# A helical minibinder against THEM4

The starting design was an 84-residue minibinder that laid two helices across several strands and an adjoining loop of its target, the acyl-coenzyme A thioesterase THEM4. All structures and binding outcomes described here were predicted by computation, and none was measured.

Target sequence: MSMVEEIGSGLDGLAQLRALMGSGRKPGIMVSLDLDFIEVEAGRAVFAGVPGDHAYNPIGMVHGGYAATLLDSACGCAVHSRLQAGQGYTTLELKVAYHRAVTRDSGLLRAEGRVQTLGRRVAFAEAALTDAQGRLYATATSTLLVFEQAGGPSATSG

Starting design: SRKEIEDEAEETRESIGMTQGTIRSWQREKASYEQMAEEAKGDEELHAQLMARAANAQGAIERLQGLLALLQGDLAELEAMLAQ

A model of the two together, with the target as the first chain:
Amino acid sequence: MSMVEEIGSGLDGLAQLRALMGSGRKPGIMVSLDLDFIEVEAGRAVFAGVPGDHAYNPIGMVHGGYAATLLDSACGCAVHSRLQAGQGYTTLELKVAYHRAVTRDSGLLRAEGRVQTLGRRVAFAEAALTDAQGRLYATATSTLLVFEQAGGPSATSG
Amino acid sequence: SRKEIEDEAEETRESIGMTQGTIRSWQREKASYEQMAEEAKGDEELHAQLMARAANAQGAIERLQGLLALLQGDLAELEAMLAQ
């Protein structure tokens, strides 16, 4: 059972995300990588984390997957925040461009995601990963499929 | 309504354009990885890593081509509705 289903499929996407943030609950990937979902508004989401020892490869560089997870989460939740009750989504592609290596000196990283375009079947999102000094570490674009979930609540009262 | 159908068709055209642009971007990246791999044939490990990146780009292209076909079908249906 997904956290969205536990919180309530009758809520729109922004309300679901705000309820999730208020609950203090974290999806497993965010626990494993020690990431936090820290801001949401319609069409925008921010995730943050400090890369720990689990995020480093054997030569002391942060794995590209760490940055990609932050950026993917920000893109996905930005789109999620614009969805209506009963809609679902899935990521079709994520393209990450790495601009600056993440190191032990980078500290807190923020991934800010924004919706570029939201259509009936598809959403396009982008995100940027920065540190506390505003230095750019990576950017991403993402294409997401949007669909109606079976048994979703109706807009009509019942 | 006719306006809702017209708005959806225009939105679908925009989505098609963005999907096509994203496909072209991945095609350029795939070609770049393939060229770098050709230049790295003396280094088996680097060659394999570059070819894996090219394969990943191809996967993204294929998924986006599937989306593009769906959107093009949607647009054809909307345009047929407007032609009535």
């Amino acid at each position: 059972m997904s956290m969205v289903e536990e919180i309530g499929s009758g809520l729109d996407g922004l309300a679901q995300l705000r309820a999730l943030m208020g609950s203090g609950r974290k999806p497993g990937i965010m626990v494993s990588l020690d990431l936090d979902f820290i801001e949401v508004e319609a069409g925008r989401a921010v995730f943050a984390g400090v890369p720990g020892d689990h995020a480093y490869n054997p030569i002391g560089m942060v794995h590209g997957g760490y940055a990609a997870t932050l950026l993917d989460s920000a893109c996905g939740c930005a789109v999620h925040s614009r969805l209506q009750a009963g809609q679902g989504y899935t990521t079709l592609e994520l393209k990450v461009a790495y601009h600056r290596a993440v190191t032990r000196d980078s500290g807190l990283l923020r991934a800010e995601g924004r919706v570029q375009t939201l259509g009936r079947r598809v959403a396009f999102a982008e995100a940027a990963l920065t540190d506390a000094q505003g230095r750019l570490y990576a950017t991403a674009t993402s294409t997401l499929l949007v669909f109606e979930q079976a048994g979703g609540p109706s807009a009509t009262s019942g | 309504s006719r306006k809702e159908i017209e708005d959806e068709a225009e939105e679908t055209r925009e989505s098609i354009g963005m999907t096509q642009g994203t496909i072209r971007s991945w095609q350029r990246e795939k070609a770049s990885y393939e060229q770098m791999a050709e230049e790295a044939k003396g280094d088996e490990e680097l060659h394999a890593q570059l070819m894996a990146r090219a394969a990943n780009a191809q996967g993204a292209i294929e998924r986006l081509q599937g989306l593009l076909a769906l959107l093009q079908g949607d647009l054809a249906e909307l345009e047929a509705m407007l032609a009535q």

On helix 1 of the binder, E8 formed a salt bridge with target R120, E11 rested against target G119, and M18 covered target T117 and F124. Further along, binder T22, S25, W26 and E29 met a charged patch made of target E93 and K95. On helix 2, R63 hydrogen-bonded to the backbone of target L92, while L64, L67 and L71 lay over target L92, E93, V122 and T143. Binder D74 paired with the loop arginines of the target, R120 and R121.

## Helix 2 and the patch around target K95

Step 1 made the binder edit D74Q. Judged against the incumbent, meaning the best design so far, the variant's predicted hold on the target was looser. The aspartate had formed salt bridges with target R120 and R121 and had also rested against R121. The variant could not be placed reliably on the target, but a neutral amide cannot form a salt bridge, so lost charge pairing was a plausible cause. The starting design remained the incumbent.

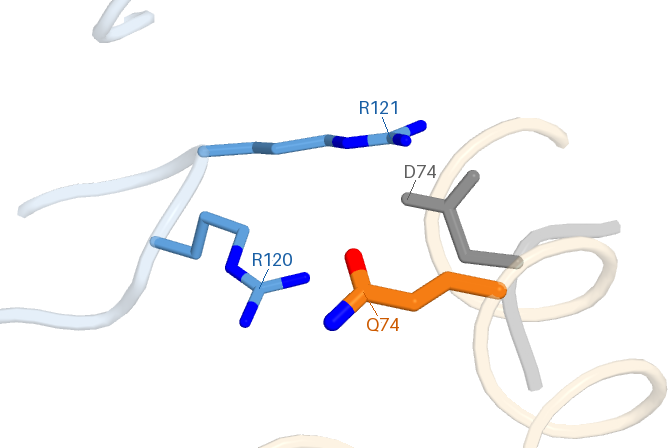
Binder edit D74Q, with the old side chain in gray, the new one in orange, and target R120 and R121 in blue. These views use one predicted model apiece and draw its polar contacts as dashes; the discussion ignores those that don't recur across predictions.

Following L71M in step 2, the binder was predicted to bind more weakly. L71 had sat against target V122, and the methionine variant had no dependable binding geometry. Methionine is also hydrophobic but is unbranched and more flexible, which suggested that shape mattered here.

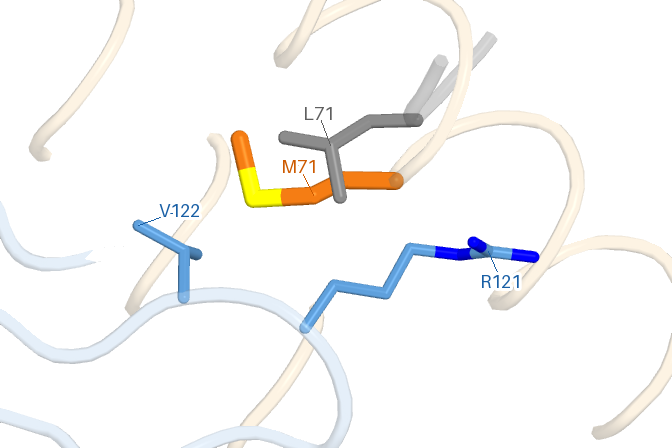
Binder edit L71M beside target R121 and V122.

Step 3 combined S25R and R63I, and computed affinity turned out lower. Binder S25 had hydrogen-bonded to target K95, and binder R63 to the backbone of target L92. The new contacts were uncertain. An arginine at position 25 would bring positive charge near a lysine, and an isoleucine side chain at 63 cannot donate a hydrogen bond, so either edit or both could have been responsible.

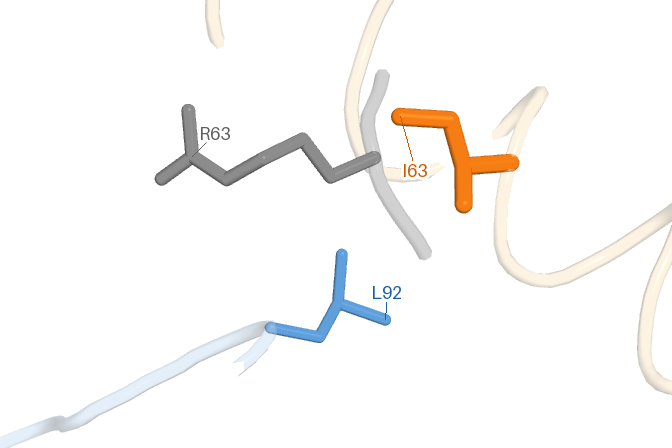
Binder edit R63I beside target L92.

In step 4, E29D appeared from the prediction to make the binder more potent at binding than the incumbent. The glutamate had both leaned on target K95 and formed a salt bridge with it, whereas the aspartate kept only the salt bridge. The shorter acid may have made the same charge pair with less flexibility to lose, although the contacts alone did not explain the gain. The E29D variant became the incumbent.

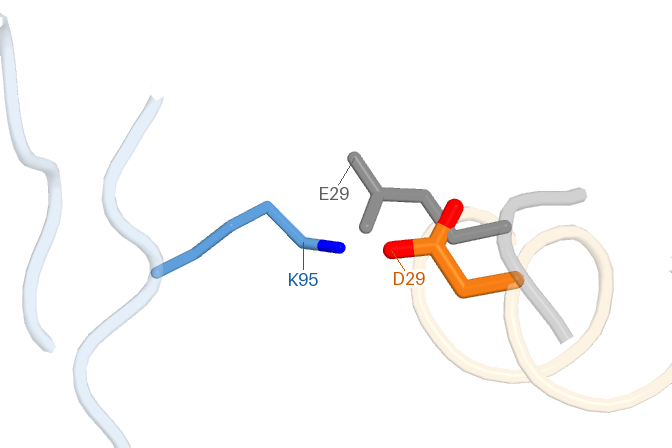
Binder edit E29D beside target K95.

## Side chains facing the target's strands

Step 5 introduced L71D, and the modelled hold on the target was far looser than the incumbent's. The leucine's contact with target V122 gave way to a complex with no well-defined arrangement. Although the target's arginines were nearby, a carboxylate facing valine would probably shed water with little compensation.

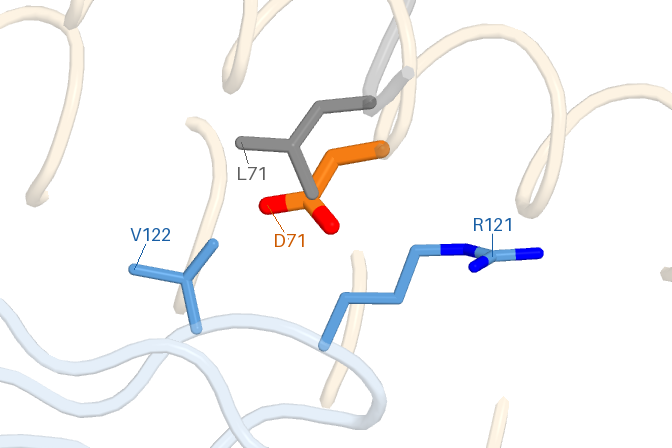
Binder edit L71D near target R121 and V122.

After T19L in step 6, the binder was expected to bind much more weakly. T19, on helix 1, had only grazed target F124, and the leucine variant could not be positioned with confidence. The larger side chain may have crowded the interface, since a light contact need not mean that there is room to fill.

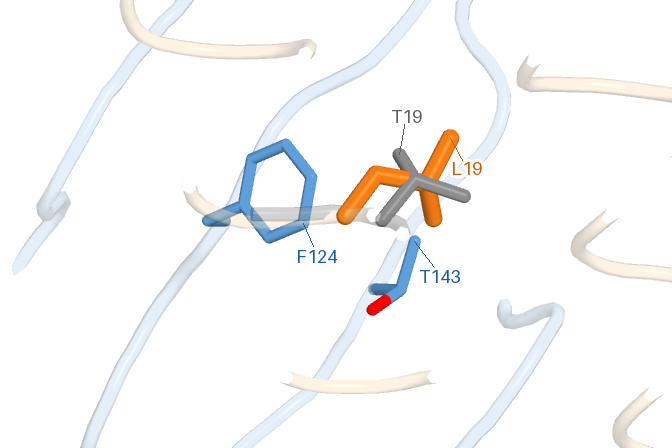
Binder edit T19L with target F124 and T143.

Predicted affinity following L71V, in step 7, was far lower. No trustworthy geometry emerged to show what replaced the leucine's packing against target V122. Valine has a shorter reach than leucine, and its branching close to the backbone suits a helix less well. Either property could have contributed.

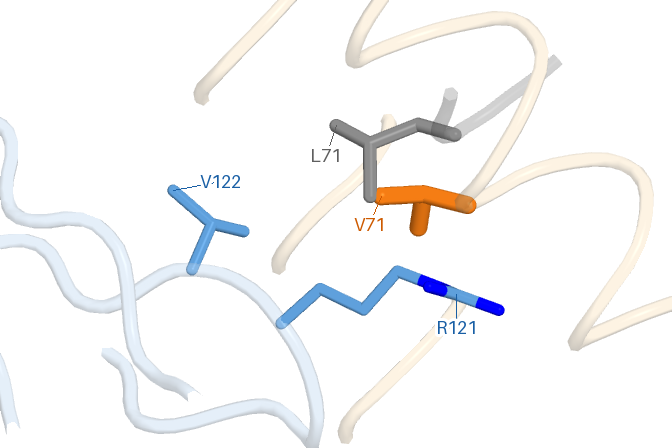
Binder edit L71V with target R121 and V122.

In step 8, L64F seemed to leave the design a much less potent binder in the prediction. L64 had fitted against target E93 and T143, while the variant's placement was unresolved. A rigid aromatic ring was possibly too bulky for that space. The incumbent still carried E29D alone.

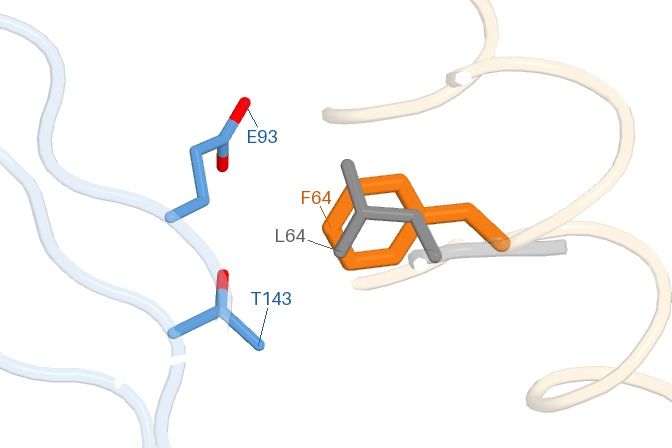
Binder edit L64F beside target E93 and T143.

## The target's loop and its surroundings

Step 9 paired E11Q with Q49D. Compared with the incumbent, the variant had a far firmer predicted hold. Binder Q11 lay against target G119 just as E11 had, and position 49, on helix 2, made no persistent target contact before or after. A neutral amide may have suited the loop backbone better than a carboxylate, or D49 may have acted through the binder's own structure or charge. The contacts did not account for the gain, and neither edit was tested alone. Both were carried forward.

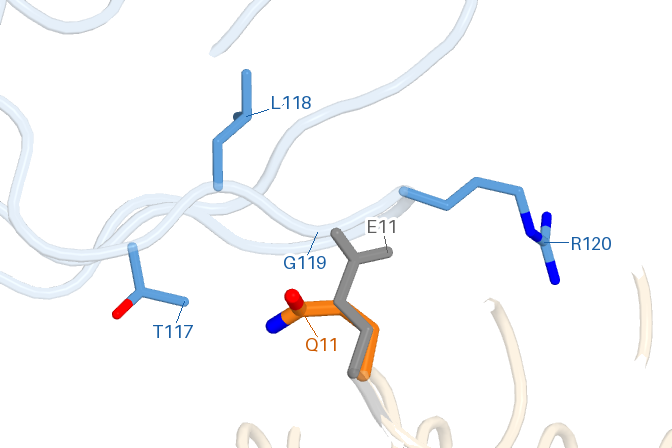
Binder edit E11Q with target T117, L118, G119 and R120.

Following L67W in step 10, the binder was computed to bind far more weakly. L67 had nestled against target L92 and V122, a good match of aliphatic side chains. The variant found no convincing fit, perhaps because the large indole kept helix 2 from seating on the strands.

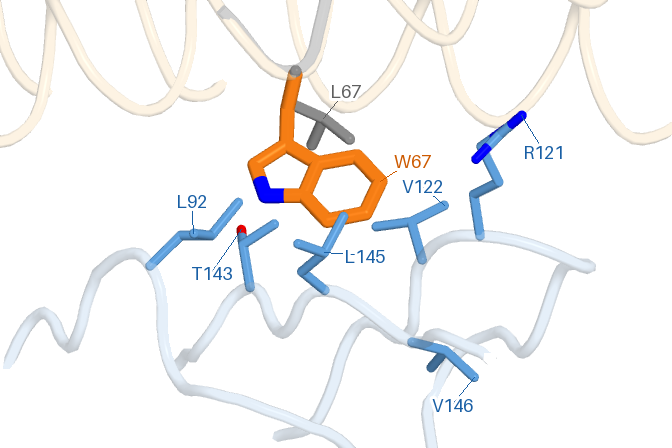
The L67W variant laid onto the earlier design's pose, with target residues including L92, V122, T143 and L145.

Step 11 applied L71V to the newer incumbent, and modelled affinity came out lower. In this background L71 only brushed target R121 and V122, and V71 made no lasting contact with the target. A hydrogen bond appeared between binder E14 and target T117, yet the variant still fell short. The result was consistent with valine having too little reach.

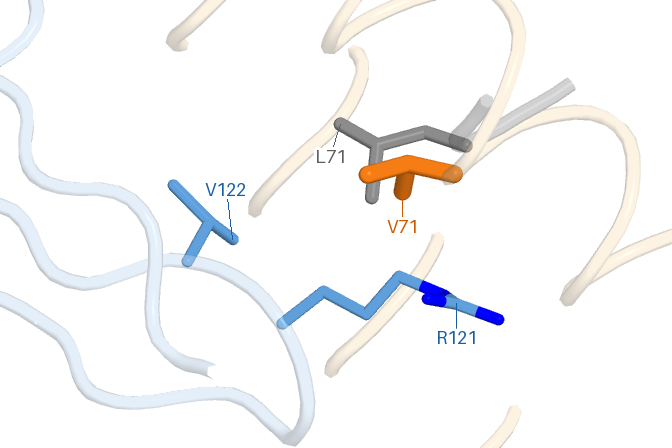
Binder edit L71V near target R121 and V122.

Together, L70Y and D74E in step 12 appeared to reduce predicted binding potency. Binder L70 had made only glancing contact with target R121 and L145, whereas Y70 lay against R121 and hydrogen-bonded to it. The incumbent's D74 had packed and formed a salt bridge with R121, but E74 paired with target R120 instead.

Elsewhere, binder E14 gained a hydrogen bond and packing with target T117, and binder L71 settled onto target V122, while binder T22 and W26 lost their packing against target E93. This suggested a shift toward the loop at the expense of the other end of the interface, though it could not be assigned to either edit. Neither was kept.

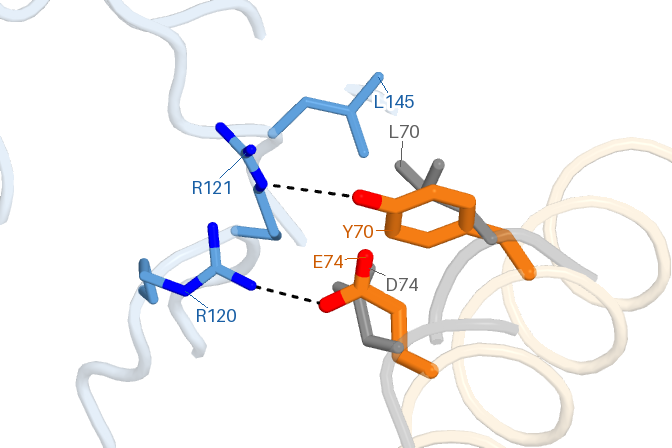
Binder edits D74E and L70Y with target R120, R121 and L145.

## Positions along both helices

Step 13 made the edit Q35E, and the predicted hold was neither appreciably firmer nor looser than the incumbent's. Neither side chain at this helix 1 position engaged the target consistently, which probably explained why the added charge mattered little. The incumbent kept Q35.

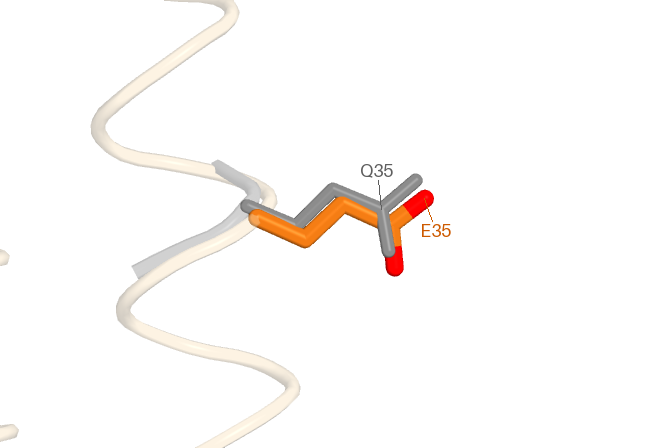
Binder edit Q35E, with no target residue close enough to be drawn.

With L71P in step 14, the binder was predicted to bind much more weakly. The leucine had touched target R121 and V122 only lightly, and the proline variant could not be reliably placed. Proline lacks the backbone NH needed for helical hydrogen bonding, so it may have distorted helix 2 as well as removing the leucine's contacts.

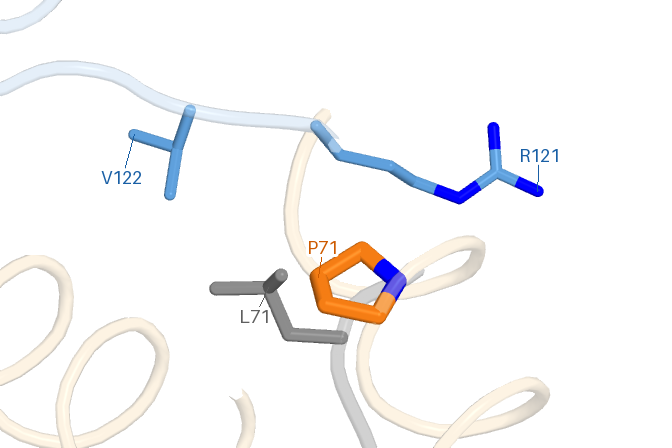
The L71P variant laid onto the earlier design's pose, with target R121 and V122.

Computed affinity after S25W, in step 15, turned out lower. The serine's hydrogen bond to target K95 was replaced by packing of the indole against that lysine, and the salt bridge from binder D29 to K95 disappeared. The lysine was apparently better served by small polar partners than by a broad ring. The edit was not retained.

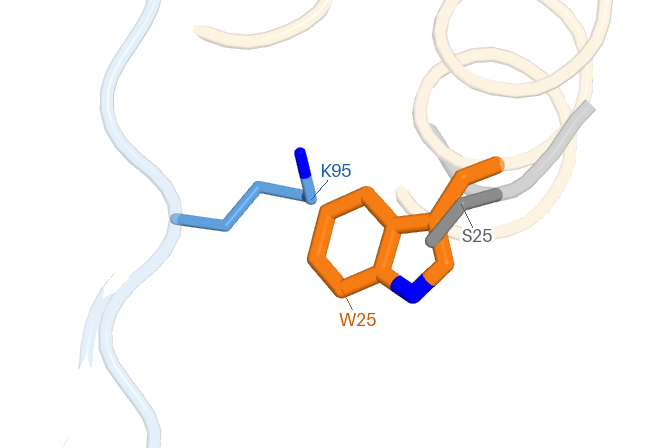
Binder edit S25W beside target K95.

## Helix 1 over target T117, V122 and F124

In step 16, S15H appeared to make the design far more potent at binding than the incumbent, according to the prediction. The serine had scarcely reached target V122 and F124. The histidine packed against both and hydrogen-bonded to target T117, probably because its ring offers a flat face to nonpolar neighbors and a nitrogen to the hydroxyl. Binder Q11 also traded its contact with target G119 for a hydrogen bond to the backbone of target L118, and binder L71 gained packing against target R121. This variant became the incumbent.

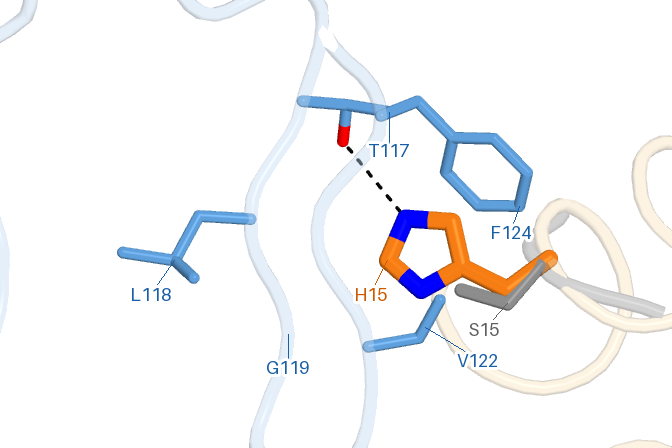
Binder edit S15H with target T117, L118, G119, V122 and F124.

Step 17 introduced H15N, and against the incumbent the modelled hold was far looser. Asparagine kept the contact with target V122 but lost the packing against F124 and the hydrogen bond to T117. The bond from binder Q11 to target L118 and the packing of binder L71 against target R121 were lost too. As with serine, a polar group without the size of the ring seemed unable to span this site. H15 was retained.

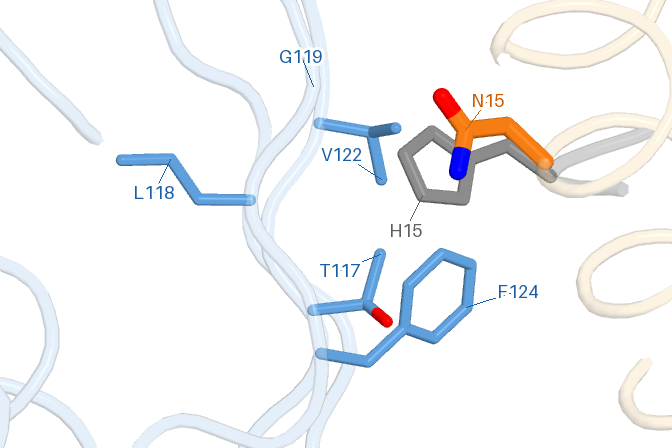
Binder edit H15N with target T117, L118, G119, V122 and F124.

## The interface as a whole

The best design was the step 16 variant, which carried E11Q, S15H, E29D and Q49D. It was predicted to bind far more strongly than the starting design, and its interface was modelled with confidence.

Final design: SRKEIEDEAEQTREHIGMTQGTIRSWQRDKASYEQMAEEAKGDEELHADLMARAANAQGAIERLQGLLALLQGDLAELEAMLAQ

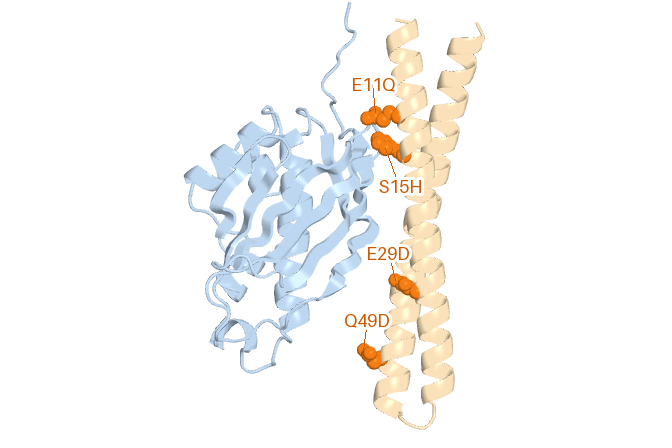
The whole final complex, with the target in pale blue, the binder in pale orange, and side chains that differ from the start as orange spheres.

The predictions favored a binder with a largely nonpolar center and acidic groups at both ends of the interface. In the center, they favored leucines at binder positions 64, 67 and 71 over target L92, V122 and T143, and a histidine at 15 that joined packing against target V122 and F124 to a hydrogen bond with T117. At one end, target K95 was best matched by a small hydrogen-bonding side chain at binder position 25 and a short acid at 29. At the other, the target's arginines were matched by aspartate at binder position 74. Binder Q11 reached the nearby target backbone, although its benefit was seen only together with D49. Binder E8, M18, T22, W26 and R63 also carried contacts, but their individual importance was not tested.

The predictions disfavored added bulk at binder positions 19, 25, 64 and 67, loss of the charge at 74, smaller polar residues at 15, and every replacement tried for L71. Across the series, they favored side chains whose size and polarity suited the local target surface while leaving neighboring hydrogen bonds and salt bridges intact.